# Fitting a nanobody to a LuxR-family regulator

The site posed a familiar chemical problem: how to cover an exposed hydrophobic surface while accommodating the charged and polar groups around it. The target was a LuxR-family two-component transcriptional regulator from Chitinophagaceae, possibly just one domain of it. All structures and outcomes here were computed, and no affinity was measured.

Target sequence: MPDTRYIAIVDDHTMFRKGLAALVNLFPRYEVLFQASDGREMIERLKYQRLPDIILLDVTMPRMDGYEAAEWLRQHQPDIHVLALSTMESEIAIIKMIRHGAKGYILKDAEPEELKLAFDEVCSRGFFFNDLVTRKVMQSISQLVNENSPLHALVKLSQRELEFIRRACSEKSYQEIAKEMFVSERTVDGYREALFRKLNVSTRVGLVLYAVKHNLVVI

Starting nanobody: QVQLQESGGGLVQAGDSLRLSCAASGRPFGIVILGWFRQAPGKEREFVAASGLGTVYMDSVKGRFTISRNNAKNTVYLQMNSLKPEDTAVYYCVALSPDDGSPTSVFNGFGYWGQGTQVTVSS

Predicted complex (target, then binder):
């Protein structure tokens, strides 16, 4: 019996998204289940339809970007394979998407054959690390031995921890930060304690100095 | 848990060739990427070549070095041709193998490293 796999496409560029859907529907054994223009629409469609096997996820989108969408999927729908689809070749973009749960990262100008191979590989092996991703992963490993690298901090810290650091590099109280992040003060205490442990700092001043030294913030 | 054993280093003259080997053992499931780094005296460790889905090289070795892999033996090879004195370094094998089959584990600073093999190229 044919083993059809279902694809969702989440991209804010209408012509590209529709053209990509037409292309994917030409692949044997693959079918586009739904399209969405941003991460919020993606979440709504997931409530009311069968779950796709793969989501092609644009990195740069308004309202809810690809990093946020990938993180939501990692937490709420971890069995869905996320493939990032982007025009960006930057090390930081690739590593952030992989860290937020993407199983591969494909350039939007890739040949159709690479996209089909990516589908086949994630369905069979659970990931697709092409030459682009392999190069950036190996470059990031080189940088991880350098404690001054911004990539070092990105690898060690969650997205919420990074958000907390950026807000903590200010004169705001922890209560104000909690309000801005829509979390409890107890949750902010958890971020602080985790960061002090992860970064080997013992004070908020130490945290701010760490963030400036490692380019986690622009002051 | 992955264990790595490098071999094939030595002292050679400029223009010579060497072949490095690295056997990986003890892994729970498939190794995603096998690769080589090197560290020259007084310098930081730098990427040389990697084998994943395809092969990637640092620019200064492209065309001179060739990485290859025997997946049945979980062994990676680095054929180094036209060696130059600036290739003198300790060469380290690295393996990226997710503990639970997840590629995201490679970004927690996780990587298995061999003990290194010295390559010395005299002029």
């Amino acid at each position: 019996m044919p083993d059809t796999r279902y694809i969702a496409i989440v991209d804010d560029h209408t012509m590209f998204r529709k053209g990509l859907a037409a292309l994917v529907n030409l692949f044997p054994r693959y079918e586009v289940l739904f399209q969405a223009s941003d991460g919020r629409e993606m979440i709504e469609r997931l409530k009311y339809q069968r779950l796709p096997d793969i989501i092609l996820l644009d990195v740069t989108m308004p309202r809810m970007d690809g990093y946020e969408a990938a993180e939501w999927l990692r937490q709420h729908q971890p069995d869905i394979h996320v493939l990032a689809l982007s025009t960006m070749e930057s090390e930081i973009a690739i590593i952030k998407m992989i860290r937020h749960g993407a199983k591969g990262y494909i350039l939007k100008d890739a040949e159709p054959e690479e996209l089909k191979l990516a589908f086949d590989e994630v369905c069979s092996r659970g990931f697709f690390f092409n030459d682009l991703v392999t190069r950036k992963v190996m470059q990031s490993i080189s940088q991880l031995v350098n404690e001054n690298s911004p990539l070092h901090a990105l690898v060690k810290l969650s997205q919420r921890e990074l958000e907390f650091i950026r807000r903590a590099c200010s004169e705001k109280s922890y209560q104000e930060i909690a309000k801005e992040m829509f979390v409890s003060e107890r949750t902010v205490d958890g971020y602080r304690e985790a960061l002090f442990r992860k970064l080997n700092v013992s004070t908020r001043v130490g945290l701010v100095l760490y963030a400036v030294k490692h380019n986690l913030v622009v002051i | 848990q992955v264990q790595l054993q490098e071999s094939g280093g030595g002292l050679v003259q400029a223009g010579d060739s060497l072949r490095l080997s690295c056997a990986a053992s003890g892994r729970p499931f498939g190794i995603v990427i096998l690769g080589w780094f090197r560290q020259a005296p007084g310098k930081e460790r730098e990427f040389v070549a990697a084998s994943g889905l395809g092969t990637v090289y640092m620019d200064s070795v492209k065309g001179r070095f060739t990485i290859s892999r025997n997946n049945a033996k979980n062994t990676v090879y680095l054929q180094m041709n036209s060696l130059k004195p600036e290739d003198t370094a300790v060469y380290y094998c690295v393996a990226l193998s997710p503990d639970d089959g997840s590629p995201t584990s490679v970004f927690n600073g996780f990587g298995y490293w061999g003990q290194g093999t010295q390559v010395t190229v005299s002029s």

Numbering runs sequentially along each chain rather than by an antibody scheme. Every replacement was in the binder, and each variant was built on and compared with the working design, the best up to that point.

## 1. A50S and T55Q

In CDR2, A50 rested against target M138, while T55 only grazed target D131. This variant's predicted engagement with the target faded, so the starting design stayed. S50 and Q55 kept the same partners, and the contacts did not explain the loss. A hydroxyl may be a poor neighbor for a nonpolar methionine.

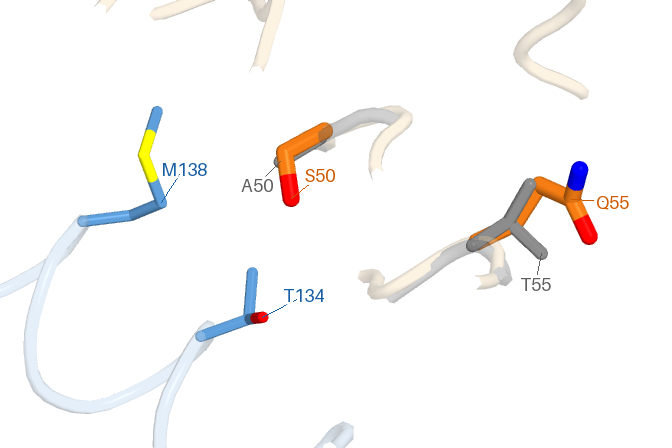
A50S and T55Q near target T134 and M138, with the old binder laid onto the new pose; in close-ups, old side chains are gray, new ones orange and target residues blue. Dashes in these pictures mark polar contacts in a single prediction; a bond that most other predictions lack is treated as absent in the text.

## 2. G52V and N108K

G52 in CDR2 brushed target T134, and N108 in CDR3 had no steady partner. After these replacements, predicted affinity fell steeply, and both were dropped. No reliable pose emerged. A branched valine might crowd the space a glycine had occupied, though the lysine could equally have been responsible.

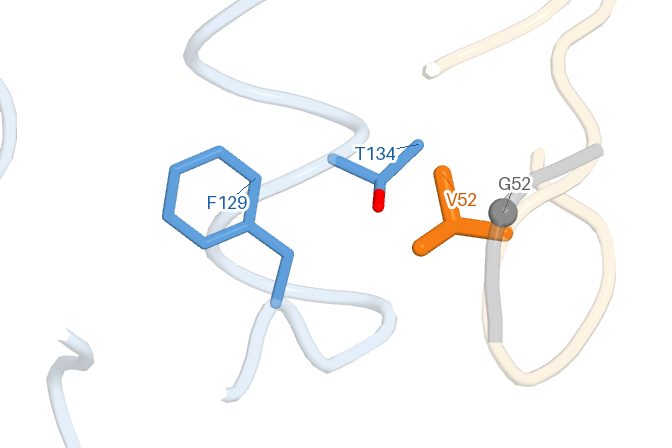
G52V near target F129 and T134, with the variant laid onto the earlier design's pose.

## 3. G52S and N108D

The same glycine beside target T134 and the same unpartnered asparagine now became serine and aspartate. The modelled complex seemed more tightly bound, and this became the working design.

S52 hydrogen-bonded to target T134 and to the backbone of target F129, while D108 formed a salt bridge with target R99. Serine can supply a hydroxyl in very little space, and aspartate complements arginine. Both plausibly helped, but their contributions could not be separated.

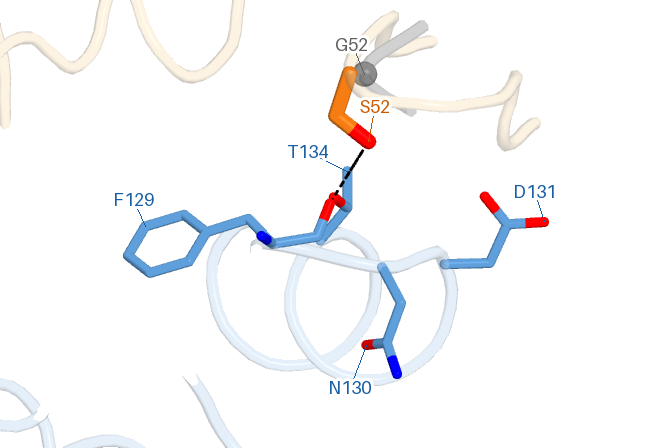
G52S with target F129, N130, D131 and T134.

## 4. V32A and V106S

V32 in CDR1 lay against target F127 and F129, whereas V106 in CDR3 made no lasting contact. The variant was predicted to bind more tightly and became the working design.

A32 still met both rings and S106 remained unpartnered, but the pose shifted. Binder P98 gained target I98, F110 gained target I95 as F107 lost it, and D108 formed a salt bridge with target K156. The smaller side chain at 32 may have let the nanobody settle differently, although the serine could also have contributed.

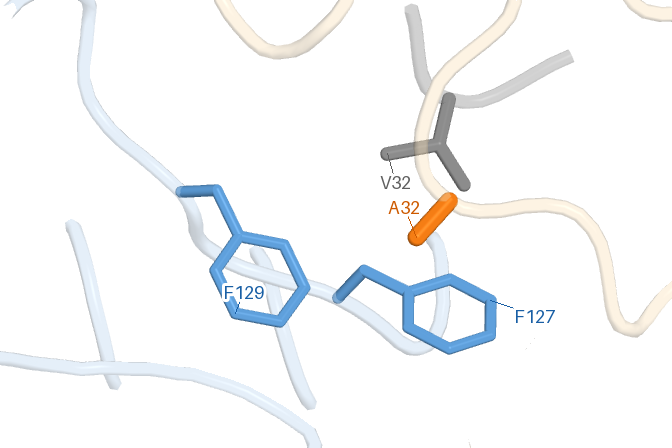
V32A beside target F127 and F129.

## 5. L96F and P98Y

In CDR3, L96 touched target M138, and P98 lay against target I98, F127 and F129. As I read the prediction, this pair was a non-event for binding, and it was not kept.

F96 reached target I98, F129 and V137. Y98 met target K103 and F129 and hydrogen-bonded to the backbone of target A102. Meanwhile, binder R45 and Y57 lost backbone hydrogen bonds, and binder R69 approached the like-charged target R125, so gains and losses may have cancelled.

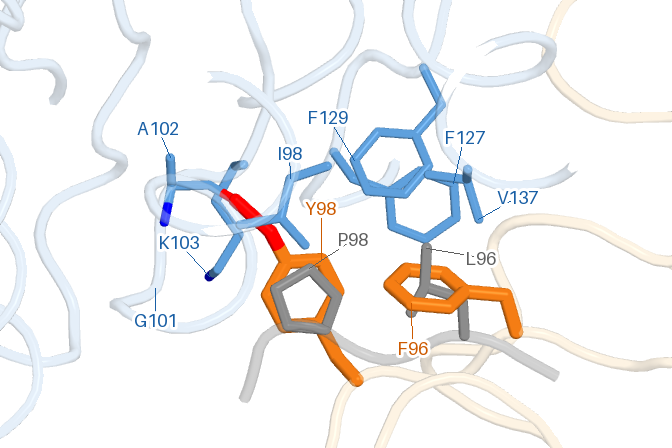
P98Y and L96F among target I98, G101, A102, K103, F127, F129 and V137.

## 6. A32M and V56Y

A32 sat against target F127 and F129, and V56 in CDR2 covered target D131, T134 and R135. Predicted engagement faded sharply, leaving the working design unchanged.

The pose moved, with M32 only skimming target F127 and Y56 no longer reaching target R135. Binder Y57 also lost its backbone hydrogen bond to that arginine. The added bulk at either position may have pushed the binder out of register.

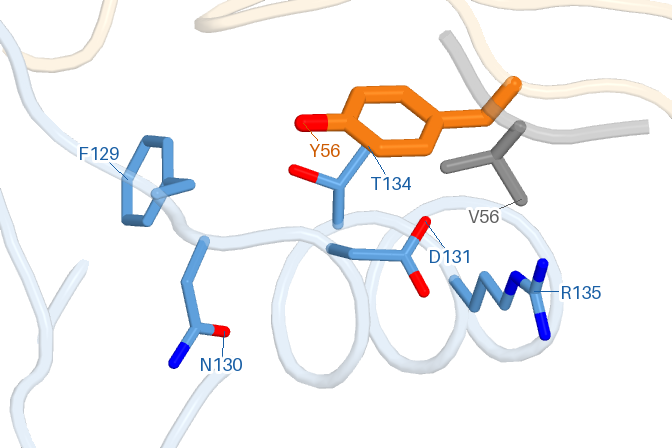
V56Y with target F129, N130, D131, T134 and R135.

## 7. G30F and A50L

G30 in CDR1 lightly touched target F127, and A50 met target M138. After these replacements, the binder showed a large predicted loss in affinity, and neither was retained. There was no dependable pose to inspect. Leucine may have been too large beside the methionine, or the loop may have needed glycine's flexibility.

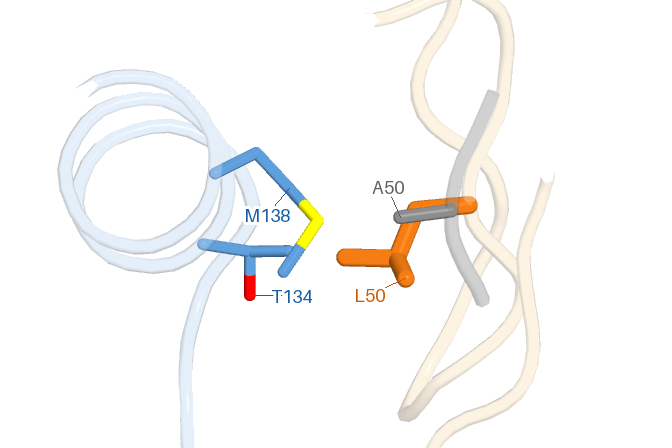
A50L near target T134 and M138.

## 8. S52I and S106R

S52 hydrogen-bonded to target T134 and the F129 backbone, while S106 had no regular partner. The modelled complex seemed far more loosely bound, and the variant was discarded.

It could not be placed with confidence. Isoleucine lacks the hydroxyl and, like the earlier valine, branches close to the backbone. That suggests a cramped polar site, although both variants also introduced a positive charge in CDR3.

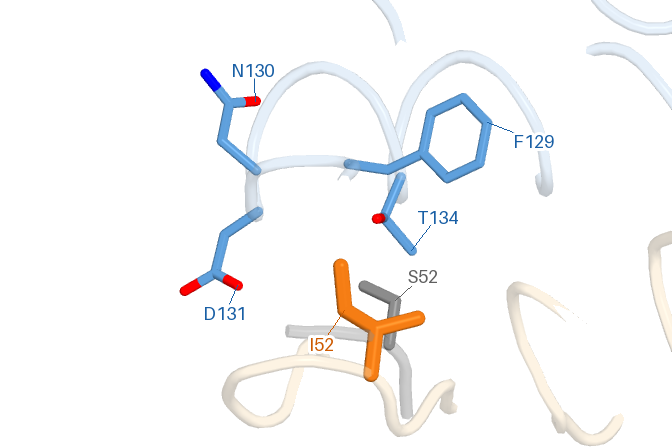
S52I near target F129, N130, D131 and T134.

## 9. A32W and L96F

A32 contacted target F127 and F129, and L96 contacted target M138. This variant was predicted to bind less tightly and was set aside.

W32 kept both rings and added target K103, while F96 met target I98, V137 and I141. However, binder L53 lost target N130, and R45 lost its backbone hydrogen bond to target S142. Since L96F had appeared in a neutral variant, I suspect the bulky tryptophan, without being able to isolate it.

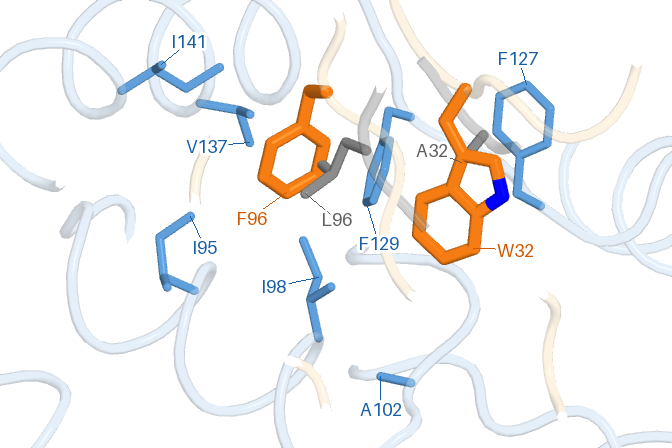
L96F and A32W among target I95, I98, A102, F127, F129, V137 and I141.

## 10. P98L and F110L

P98 touched target I98, F127 and F129, while F110 in CDR3 spanned target I95, I98, V137, I141 and L144. To my eye, the predicted binding was essentially unchanged, and the working design stood.

L98 met target K103 and F127, and L110 retained only target I95 and L144. Binder I33 picked up target V137, and E44 hydrogen-bonded to target N146, perhaps compensating for the lost ring and for the D108 salt bridge to target K156, which also disappeared.

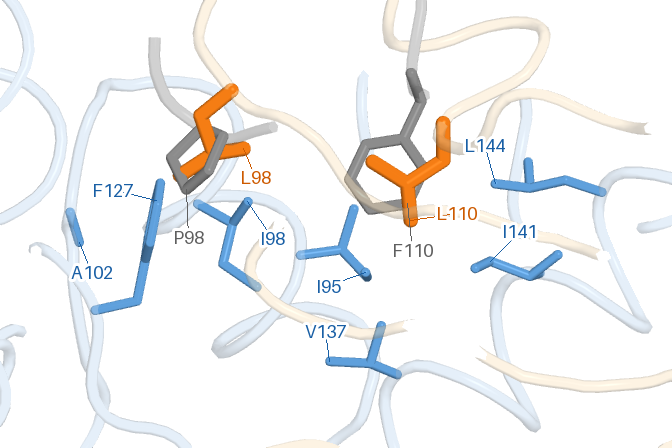
F110L and P98L among target I95, I98, A102, F127, V137, I141 and L144.

## 11. T55A and D99W

T55 grazed target D131, and D99 in CDR3 formed a salt bridge with target K103. Predicted engagement remained steady, and the pair was not carried forward. A55 stayed marginal, W99 lay against target R74, and binder D108 lost its bridge to target K156. These solvent-facing ion pairs may have been worth little, or the tryptophan may have offset their loss.

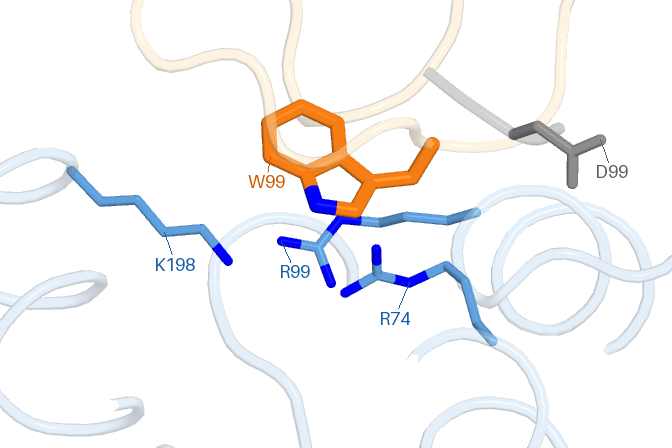
D99W with target R74, R99 and K198, the old binder laid onto the new pose.

## 12. S52H and D99T

S52 bonded to target T134 and the F129 backbone, and D99 paired with target K103. After these replacements, predicted affinity dropped, so both original residues stayed.

H52 kept the backbone bond and contacted target F127, F128 and F129, but lost T134. T99 merely brushed target R74. Because D99 had been replaced before without a net penalty, the poorer fit of histidine seemed the likelier cause.

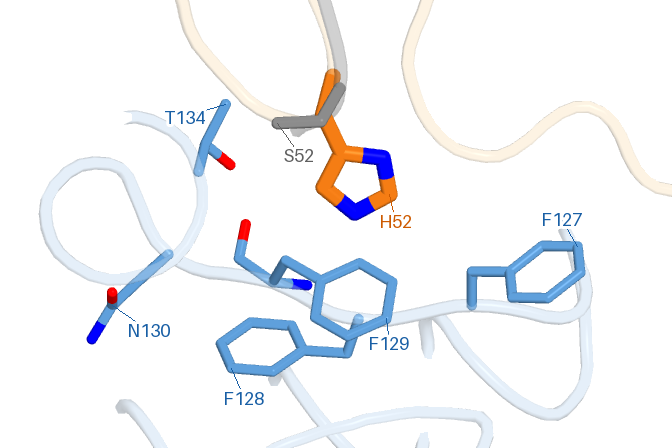
S52H with target F127, F128, F129, N130 and T134.

## 13. P98L and D99A

P98 lay against target I98, F127 and F129, next to the D99 bridge to target K103. The modelled complex seemed just as tightly bound, and the working design was retained. L98 touched target F129 and K103, making a backbone hydrogen bond to the lysine, while A99 hardly reached it. Again, that salt bridge appeared dispensable.

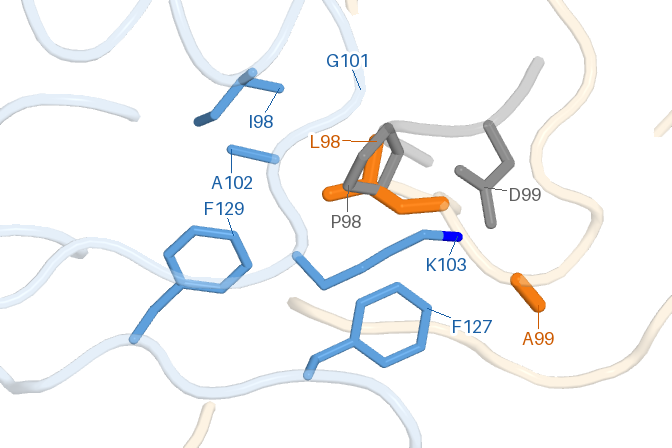
P98L and D99A among target I98, G101, A102, K103, F127 and F129.

## 14. I31L and L96G

I31 in CDR1 skimmed target F127, and L96 rested on target M138. The variant was predicted to bind much less tightly and was dropped.

L31 remained peripheral, but G96 had no steady contact, and binder P98 and D108 lost target I98 and K156, respectively. Removing the leucine side chain probably left a hydrophobic gap and may have loosened CDR3, though I31L was never tested alone.

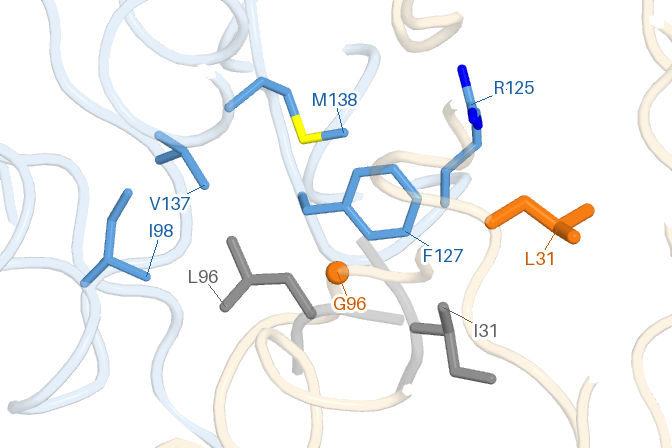
L96G and I31L with target I98, R125, F127, V137 and M138.

## 15. G54M and F107M

G54 in CDR2 lay at the edge of target D131, and F107 in CDR3 touched target V145. I read the prediction as a large loss for binding, and neither replacement was kept.

M54 pressed against target D131, while M107 only brushed target H152 and K156. Losing the aromatic ring could have weakened hydrophobic packing, and a methionine in place of glycine could have strained CDR2.

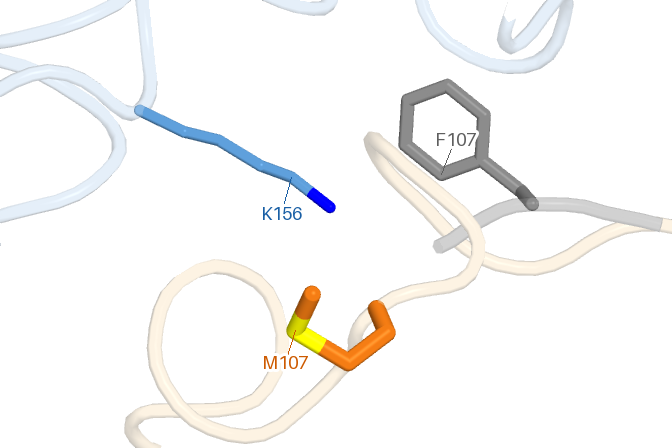
F107M near target K156, with the old binder laid onto the new pose.

## 16. T104D and G111V

Neither T104 nor G111, both in CDR3, had a steady target contact. Predicted engagement intensified, and this variant became the working design.

The pose shifted, and V111 settled against target I141 while D104 remained unpartnered. Binder I33 gained target V137, and framework E44 and R45 engaged target N146, although F37 lost target M138 and P98 lost target I98. Valine covering an exposed isoleucine is the simplest explanation, but an indirect effect of the aspartate remained possible.

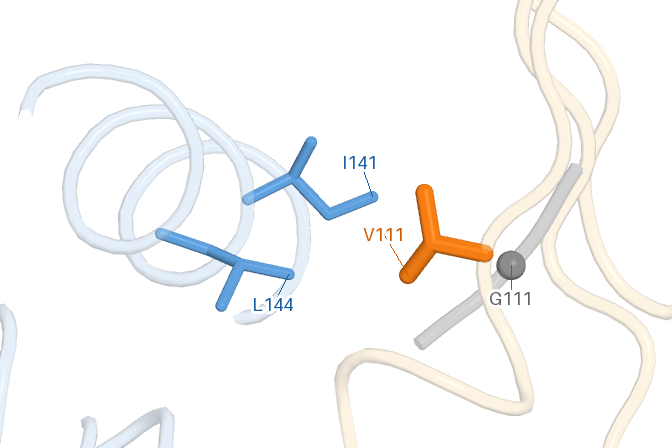
G111V beside target I141 and L144.

## What the predictions favor

Variant 16 was the best overall, carrying V32A, G52S, T104D, V106S, N108D and G111V. Its modelled interface was confident, and its predicted binding was far better than the start's.

Final nanobody: QVQLQESGGGLVQAGDSLRLSCAASGRPFGIAILGWFRQAPGKEREFVAASSLGTVYMDSVKGRFTISRNNAKNTVYLQMNSLKPEDTAVYYCVALSPDDGSPDSSFDGFVYWGQGTQVTVSS

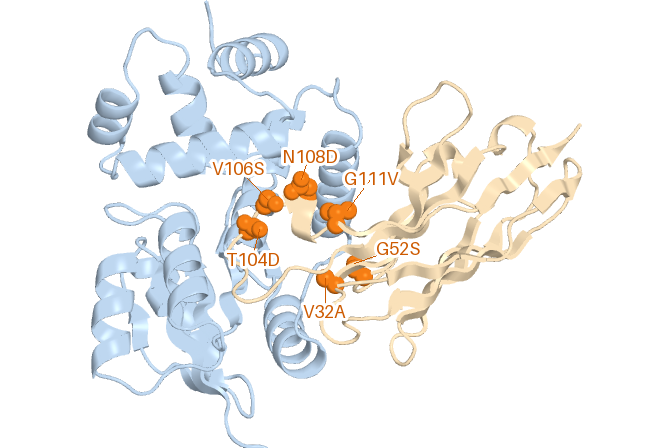
The whole final complex, with the target pale blue, the binder pale orange and side chains that differ from the start as orange spheres.

The predictions favor broad nonpolar coverage of the target's helical surface. Binder I33, F47 and A50 surrounded target M138, while F37, V94, F107, V111 and W113 gathered around target I141. Near target F127 and F129, they favor small side chains: alanine at binder position 32, and serine at 52 to bond with target T134 and the F129 backbone. An acid at binder position 108 suits the nearby basic residues, whereas positions 98, 99 and 110 tolerated the replacements tried.

Since replacements always came in pairs, the cautions are inferences. The predictions argue against bulk at binder positions 32, 50, 52 and 56, against positive charge at 106 or 108, and against giving up the hydrophobic side chain at 96 or the ring at 107.